Researcher: The site on this FHA domain protein from Bacteroides mixes aromatic and aliphatic side chains with charges and exposed backbone. A binder has to cover the greasy parts without stranding polar groups away from water. Ours is a helical minibinder of 78 residues.

The target sequence is MGNGAVIGRRKGDYVSAFASQGYVSGTHARLQKSASGQWEIVDLDSTNGTFVNGNRLSPNVPAVFSIGDIVRIANLDFKVE

The starting binder is SRISKEELKELKAELDELIKAVESGEDLEAVEQAIERFRQRIRAARKRGGKELSEIRLGFFIATIAFQAFLRAKKKQQ

Predicted structure:
């Protein structure tokens, strides 16, 4: 996974961390870098959604995020530092 | 001055060890301390790292969200 990491209860690079997070989809989101070096998050058609600063992402459409943003994966908020 | 290749290799190796520690789910206090130490290293290096540090910083962010997921799951068990 040189260009990204997948977050999910059943698939991804951190399954053990998310396995007990019931609102997180089995394959929820991908975090990656664009060709220009921007950080992106992609919702992988999750049930409860992926959000940047409260805005729900369209499935499979990369969204740029950066330091200071709040990323939400289902019910879990994470501040970008 | 720019971050050296040797410093980048050290940071990447430390990140790999941190990721393994987070994945193990053991010794959560030690992992929390390691995360904070790595955070301070990243903050100190940010202006010197450019694109080379950006991938390490993204990997670190992903590790921290995994650790927070563990902590929140532990809280529910109480």
């Amino acid at each position: 996974m040189g260009n990204g990491a997948v977050i999910g209860r059943r698939k991804g690079d951190y399954v053990s961390a998310f396995a007990s997070q019931g609102y997180v989809s089995g394959t929820h989101a991908r975090l990656q870098k664009s060709a220009s070096g921007q950080w992106e998050i992609v919702d992988l058609d999750s049930t409860n959604g992926t959000f940047v600063n409260g805005n729900r992402l369209s499935p499979n459409v990369p969204a740029v995020f950066s330091i200071g943003d709040i990323v939400r994966i289902a019910n879990l908020d994470f501040k970008v530092e | 001055s720019r971050i050296s290749k040797e410093e980048l290799k050290e940071l990447k190796a430390e990140l790999d060890e941190l990721i393994k520690a987070v994945e193990s789910g053991e010794d959560l206090e030690a992992v929390e301390q390691a995360i904070e130490r790595f955070r301070q290293r990243i903050r100190a290096a940010r202006k010197r790292g450019g694109k080379e540090l950006s991938e390490i910083r993204l990997g670190f962010f992903i590790a921290t969200i995994a650790f927070q997921a563990f902590l929140r799951a532990k809280k529910k068990q109480q």

Modeller: The structures are generated by a model, and all effects on binding are predicted from them, not measured. The binder's third helix supplies most of the interface, running from the target's Trp39 past Leu31 to Phe18 and Phe78. Each round is compared with the parent sequence, meaning the best design so far.

Researcher: What happens on changing the binder's arginine 57 to valine and leucine 58 to threonine?

Modeller: The predicted effect is strongly negative. In the parent, Arg57 lies against the target's Trp39 and Ile67, and Leu58 against its Gln32, Lys33 and Trp39. The variant has no reliable bound arrangement. Shorter, beta-branched side chains may leave Trp39 poorly covered, though neither swap is isolated.

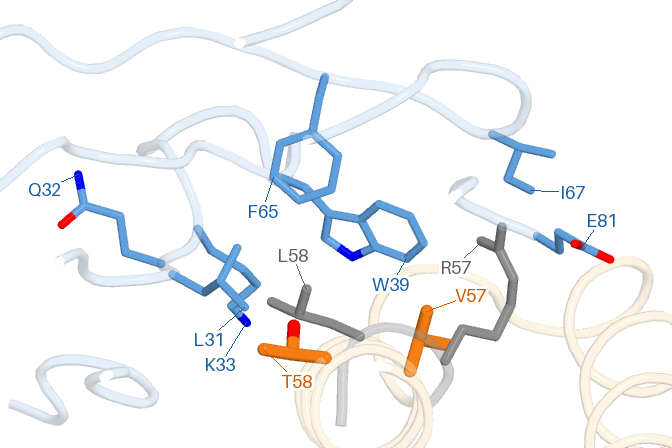
Leucine 58 to threonine and arginine 57 to valine, with old side chains gray, new ones orange, and target residues including Lys33, Trp39 and Ile67 blue. Only one of the repeated predictions is pictured each time, with dashes for its possible hydrogen bonds; the text follows the consensus of the predictions, so the two can differ.

Researcher: And leucine 58 to glutamate, phenylalanine 61 to tyrosine, isoleucine 62 to glutamate and alanine 69 to glutamate?

Modeller: That scores far below the parent sequence, and its placement is uncertain. The original residues cover largely nonpolar target surface, including Trp39, Leu31, Phe78 and Phe18. Burying several carboxylates there would probably be costly.

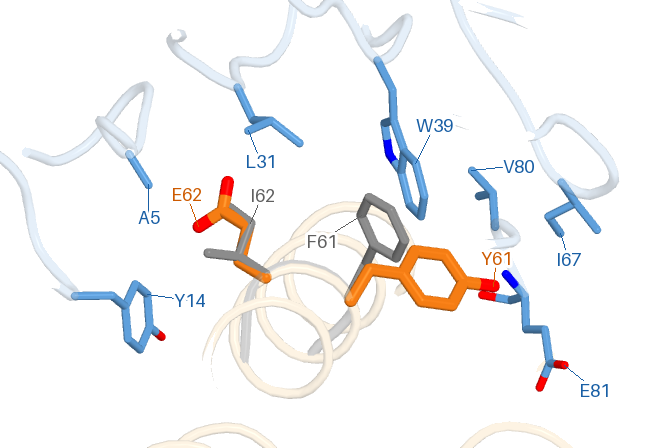
Phenylalanine 61 to tyrosine and isoleucine 62 to glutamate, laid onto the earlier pose near target Tyr14, Leu31 and Val80.

Researcher: How about leucine 58 to serine with alanine 69 to tryptophan?

Modeller: Predicted affinity is much lower, with no convincing complex. Serine may give up leucine's packing on target Trp39, while tryptophan may crowd the spot where Ala69 meets target Ala17 and Phe18. Either could be responsible.

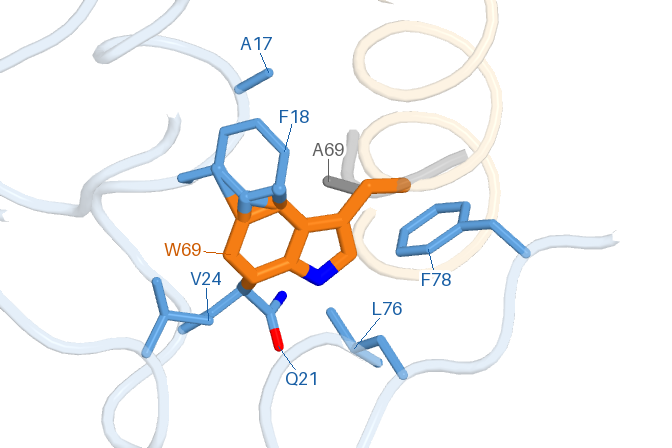
Alanine 69 to tryptophan, beside target Ala17, Phe18 and Gln21.

Researcher: What of alanine 63 to isoleucine and alanine 66 to phenylalanine?

Modeller: The pair is predicted to be deleterious. Position 63 only grazes target Tyr14 either way. Phe66 extends beyond Tyr14 to the target's Ala5, Ile7 and Phe18, and binder Glu23 gains a hydrogen bond to Tyr14. However, binder Ile19 and Ile62 lose Tyr14, and binder Phe61 loses target Leu31. The added ring seems to displace existing packing.

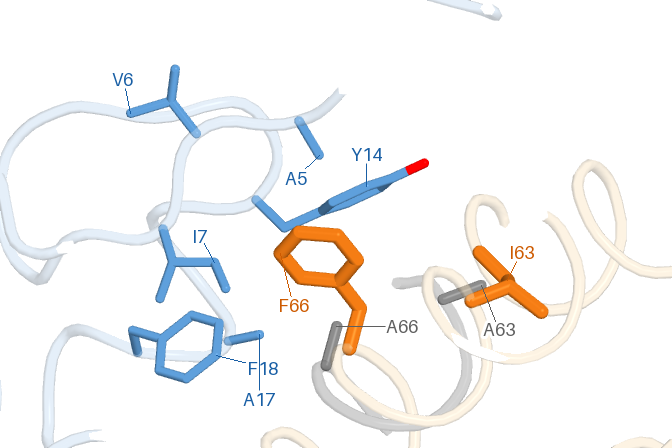
Alanine 66 to phenylalanine and alanine 63 to isoleucine, with target Ala5, Ile7, Tyr14 and Phe18.

Researcher: What does isoleucine 65 to valine do?

Modeller: It scores below the parent. Both residues touch the target's Phe18 and Phe78, so the contacts alone don't explain it. Valine, a carbon smaller, may fill the space beside those rings less fully.

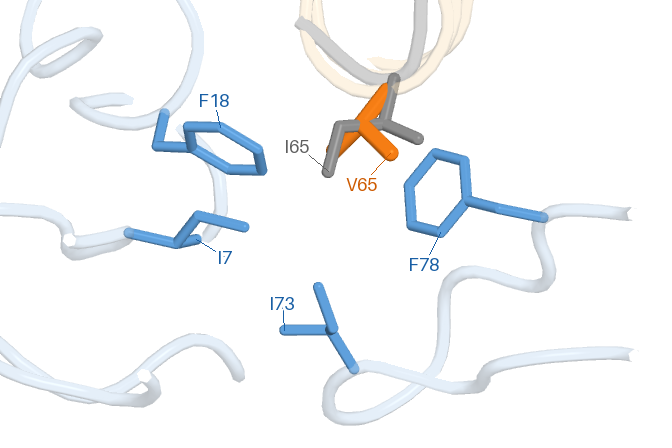
Isoleucine 65 to valine, near target Phe18 and Phe78.

Researcher: And arginine 39 to phenylalanine with lysine 51 to isoleucine?

Modeller: These are predicted to be strongly deleterious, and the binder finds no dependable position. Its Arg39 forms a salt bridge with target Glu81 in the parent, whereas Lys51 only skims target Lys33. Losing that charge pair is a plausible cause, but the swaps aren't separated.

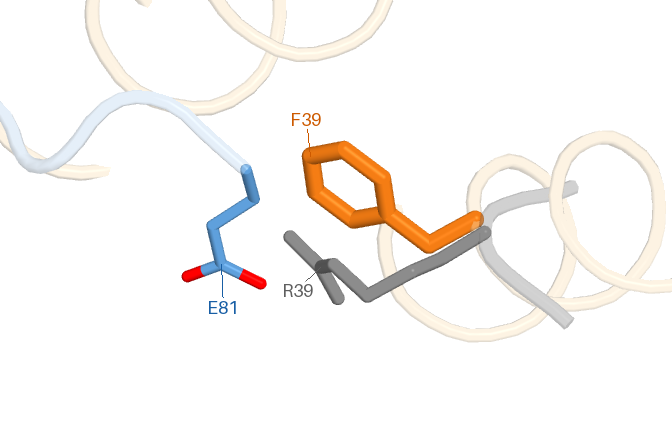
Arginine 39 to phenylalanine, with target Glu81.

Researcher: Take glutamate 55 to aspartate, arginine 57 to valine, leucine 58 to tyrosine and arginine 72 to leucine.

Modeller: The combination is predicted to be neutral, so the parent stays. Asp55 forms a salt bridge with target Lys33, and Val57 retains target Trp39 and Ile67. Tyr58 keeps leucine's partners while hydrogen bonding to the target backbone at Leu31 and Gln32. Against that, Leu72 still touches target Leu76 but loses the hydrogen bond to Asp77's backbone, and some packing on target Tyr14 and Leu31 disappears elsewhere. Since Val57 is tolerated here, Thr58 becomes the likelier culprit in the first round.

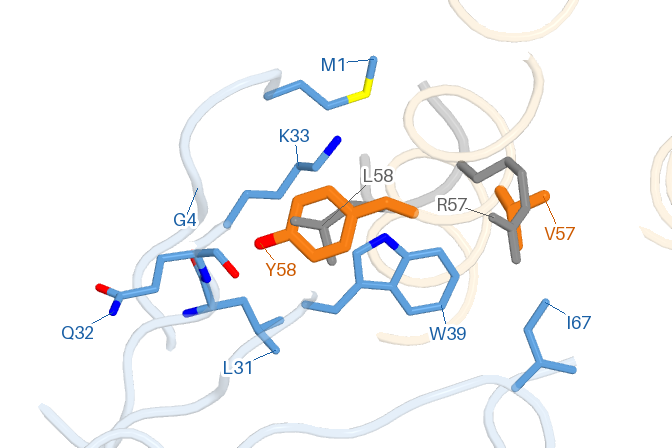
Leucine 58 to tyrosine and arginine 57 to valine, by target Leu31, Gln32, Lys33 and Trp39.

Researcher: What about glutamine 40 to arginine and glutamate 55 to proline?

Modeller: Predicted affinity is far lower, and no trustworthy interface emerges. The parent's Gln40 has no lasting target contact, while Glu55 rests on target Lys33. Proline lacks an amide hydrogen and restricts the backbone, so it may distort the third helix.

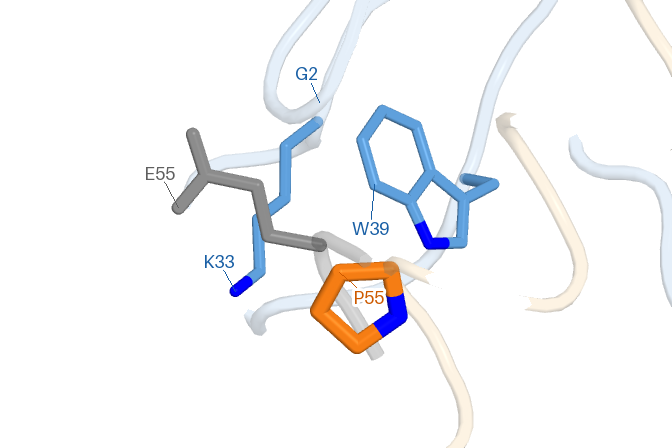
Glutamate 55 to proline, near target Gly2, Lys33 and Trp39.

Researcher: And alanine 69 to glutamate by itself?

Modeller: The predicted effect is negative. Glu69 keeps target Phe18, hydrogen bonds to Gln21 and reaches Leu76 and Phe78, but leaves Ala17. Binder Glu23 and Phe61 also come away from target Tyr14 and Leu31, respectively. The hydrogen bond probably cannot repay putting a charge among nonpolar neighbours.

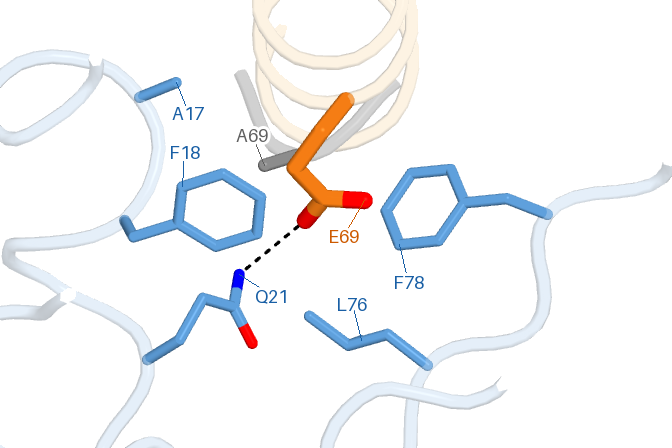
Alanine 69 to glutamate, among target Phe18, Gln21, Leu76 and Phe78.

Researcher: How does isoleucine 65 to arginine fare?

Modeller: It scores far below the parent, without a credible docked structure. Isoleucine sits against the target's Phe18 and Phe78, where a long, charged side chain would presumably struggle to fit and stay hydrated.

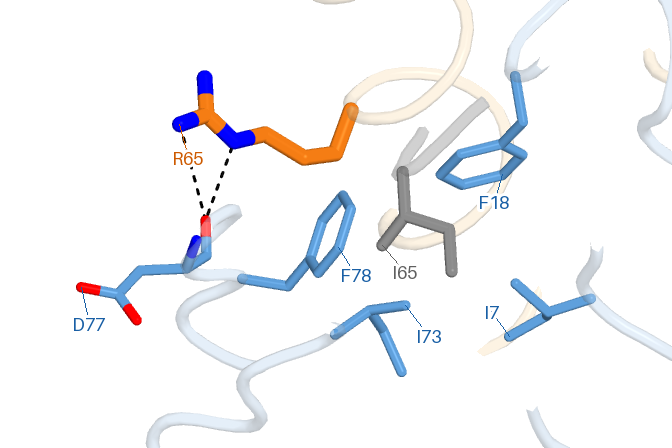
Isoleucine 65 to arginine, with target Phe18, Ile73 and Phe78.

Researcher: What about lysine 51 to glutamate and phenylalanine 70 to histidine?

Modeller: The predicted effect is positive, and both swaps enter the parent sequence. His70 lies on the target's Ser16 and Ala17 just as phenylalanine does, and Glu51 drops a marginal contact with target Lys33. The contacts offer little explanation. Histidine may suit that partly polar edge, or removing lysine may ease repulsion from Lys33.

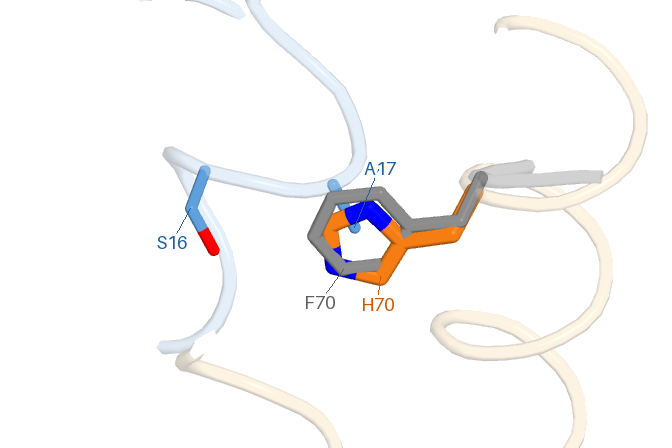
Phenylalanine 70 to histidine, beside target Ser16 and Ala17.

Researcher: And glycine 59 to asparagine?

Modeller: Predicted affinity is much higher, and the swap is carried forward. Glycine hardly reaches target Tyr14, whereas Asn59 rests against target Met1 and hydrogen bonds to the backbone of Gly2 and Gly4. Binder Leu15 also gains Met1, and binder Ile62 gains Gly4. The amide appears to secure the target's N-terminal segment, and replacing glycine may also steady the helix.

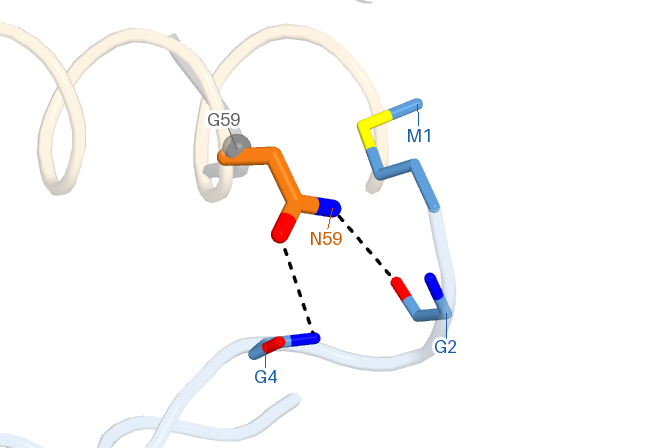
Glycine 59 to asparagine, with target Met1, Gly2 and Gly4.

Researcher: What comes of glutamate 36 to aspartate, isoleucine 65 to methionine, phenylalanine 67 to tyrosine and alanine 69 to valine?

Modeller: Together they are predicted to be beneficial, and all join the parent. Positions 36 and 67 have no persistent target contact before or after. Met65 keeps target Phe78 but releases Phe18. Val69 packs against the target's Ala17, Phe18, Gln21 and Phe78, although the backbone hydrogen bond to Gln21 goes. Binder Glu55 and Leu58 gain packing on target Lys33 and Leu31, respectively. The nonpolar surfaces may fit together better, but no single swap can take the credit.

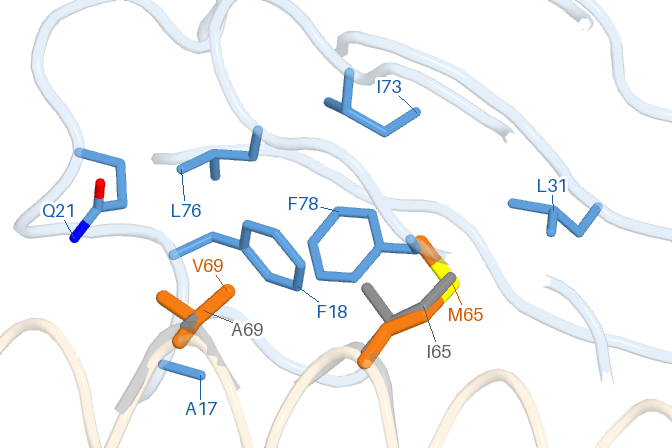
Alanine 69 to valine and isoleucine 65 to methionine, near target Ala17, Phe18, Gln21 and Phe78.

Researcher: How about glutamate 55 to lysine with phenylalanine 61 to glutamate?

Modeller: This variant scores below the parent. Phe61 nestles among the target's Leu31, Phe65, Phe78, Lys79 and Val80. Glu61 keeps only Val80, adding a hydrogen bond to the backbone of target Glu81. Lys55 stays by target Lys33 and trades Asn3 for Met1. Elsewhere, binder His70 and Arg72 gain hydrogen bonds, while binder Asp16 loses Met1. Removing the ring from its hydrophobic surroundings is probably the main cost.

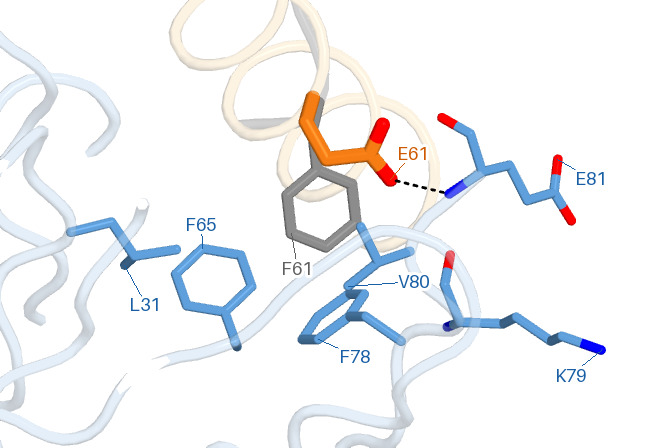
Phenylalanine 61 to glutamate, among target Leu31, Phe65, Phe78 and Val80.

Researcher: And asparagine 59 to glycine with methionine 65 to isoleucine?

Modeller: The predicted effect is strongly negative. Ile65 regains target Phe18, but Gly59 loses the hydrogen bonds to target Gly2 and Gly4, and the binder's Lys12, Leu15 and Asp16 lose interactions with target Met1. Given asparagine's large effect alone, its removal likely dominates.

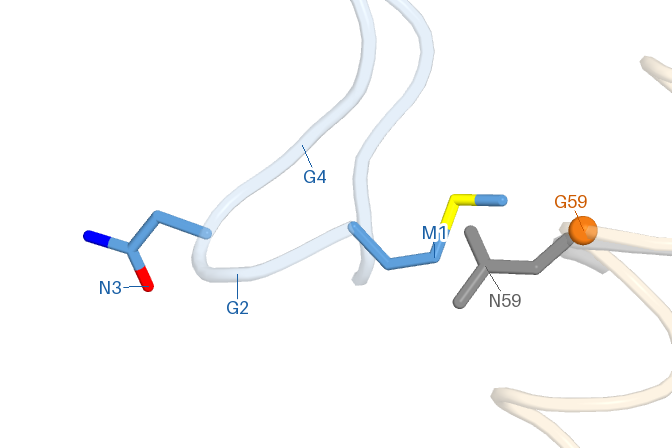
Asparagine 59 to glycine, beside target Met1, Gly2, Asn3 and Gly4.

Researcher: What does arginine 2 to proline do?

Modeller: It is predicted to be neutral and isn't kept. Neither residue engages the target from this binder loop, where proline presumably has little structure to disturb.

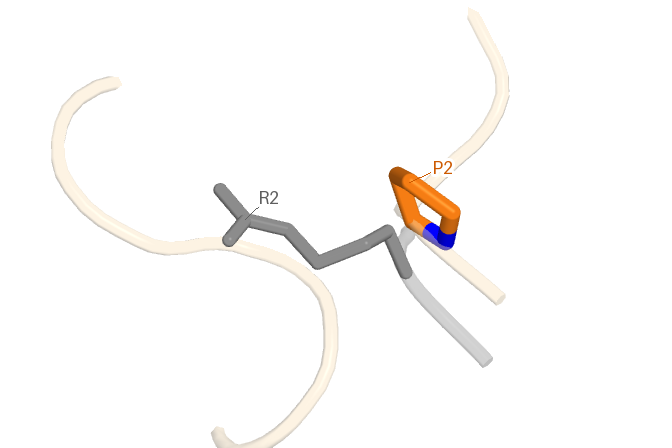
Arginine 2 to proline, with no target residue close enough to draw.

Researcher: And aspartate 16 to glutamate?

Modeller: Predicted affinity is about the same, so Asp16 stays. From the binder's first helix, either acid touches target Met1 and hydrogen bonds to its backbone, suggesting some freedom in side-chain length.

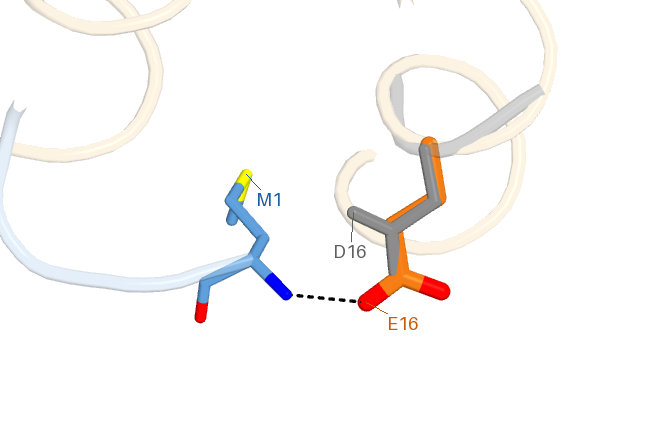
Aspartate 16 to glutamate, next to target Met1.

Researcher: What about valine 22 to isoleucine, phenylalanine 60 to leucine, methionine 65 to arginine and alanine 73 to methionine?

Modeller: That scores far below the parent and cannot be placed with confidence. Val22, Phe60 and Ala73 only brush the target, whereas Met65 lies against its Phe78. Arginine is the leading suspect, since it is strongly deleterious alone in the earlier prediction, though the other swaps could affect the binder's fold.

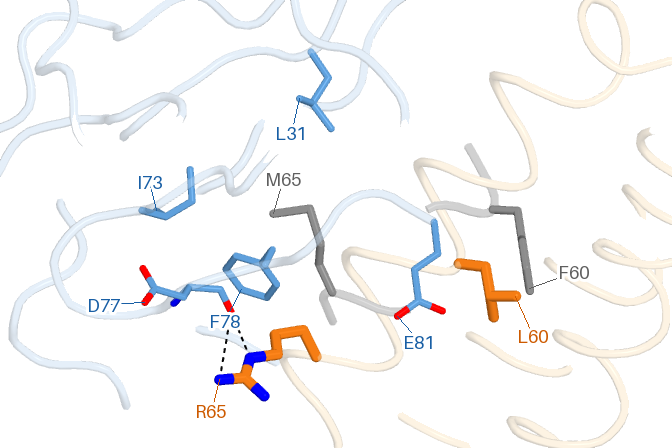
Methionine 65 to arginine and phenylalanine 60 to leucine, with target Leu31, Phe78 and Glu81.

Researcher: Which design comes out best overall?

Modeller: The one combining glutamate 36 to aspartate, lysine 51 to glutamate, glycine 59 to asparagine, isoleucine 65 to methionine, phenylalanine 67 to tyrosine, alanine 69 to valine and phenylalanine 70 to histidine. It scores far above the start, with a confidently predicted interface.

Its sequence is SRISKEELKELKAELDELIKAVESGEDLEAVEQAIDRFRQRIRAARKRGGEELSEIRLNFFIATMAYQVHLRAKKKQQ

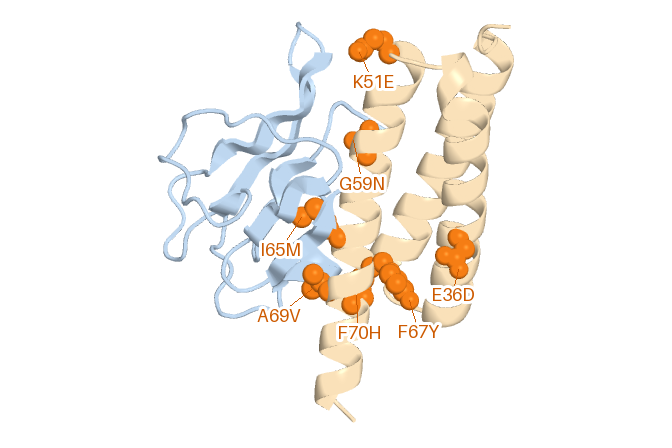
The whole final complex, with the target pale blue, the binder pale orange and side chains that differ from the start as orange spheres.

Researcher: So what does this target want from a binder?

Modeller: The predictions favor a helix with a nonpolar face and well-placed polar groups beside it. The clearest gain is asparagine at binder position 59, bonding to the target's N-terminal backbone. Along the face, they favor a large residue at 58, leucine or possibly tyrosine, against target Trp39, with Phe61 and Ile62 over target Leu31. Position 65 suits methionine or isoleucine, and 69 a compact nonpolar residue such as valine, near target Phe18 and Phe78. At the rim, the best design keeps Arg39 paired with target Glu81 and places His70 by target Ser16, though that evidence comes from combined swaps.

The predictions argue against arginine or valine at 65 and glutamate at 69. Less directly, they also disfavor charge at 61 or 62, small polar residues at 58, bulky rings at 66 or 69, and proline at 55. Added contacts appear to help when they suit the local chemistry and leave the surrounding packing largely intact.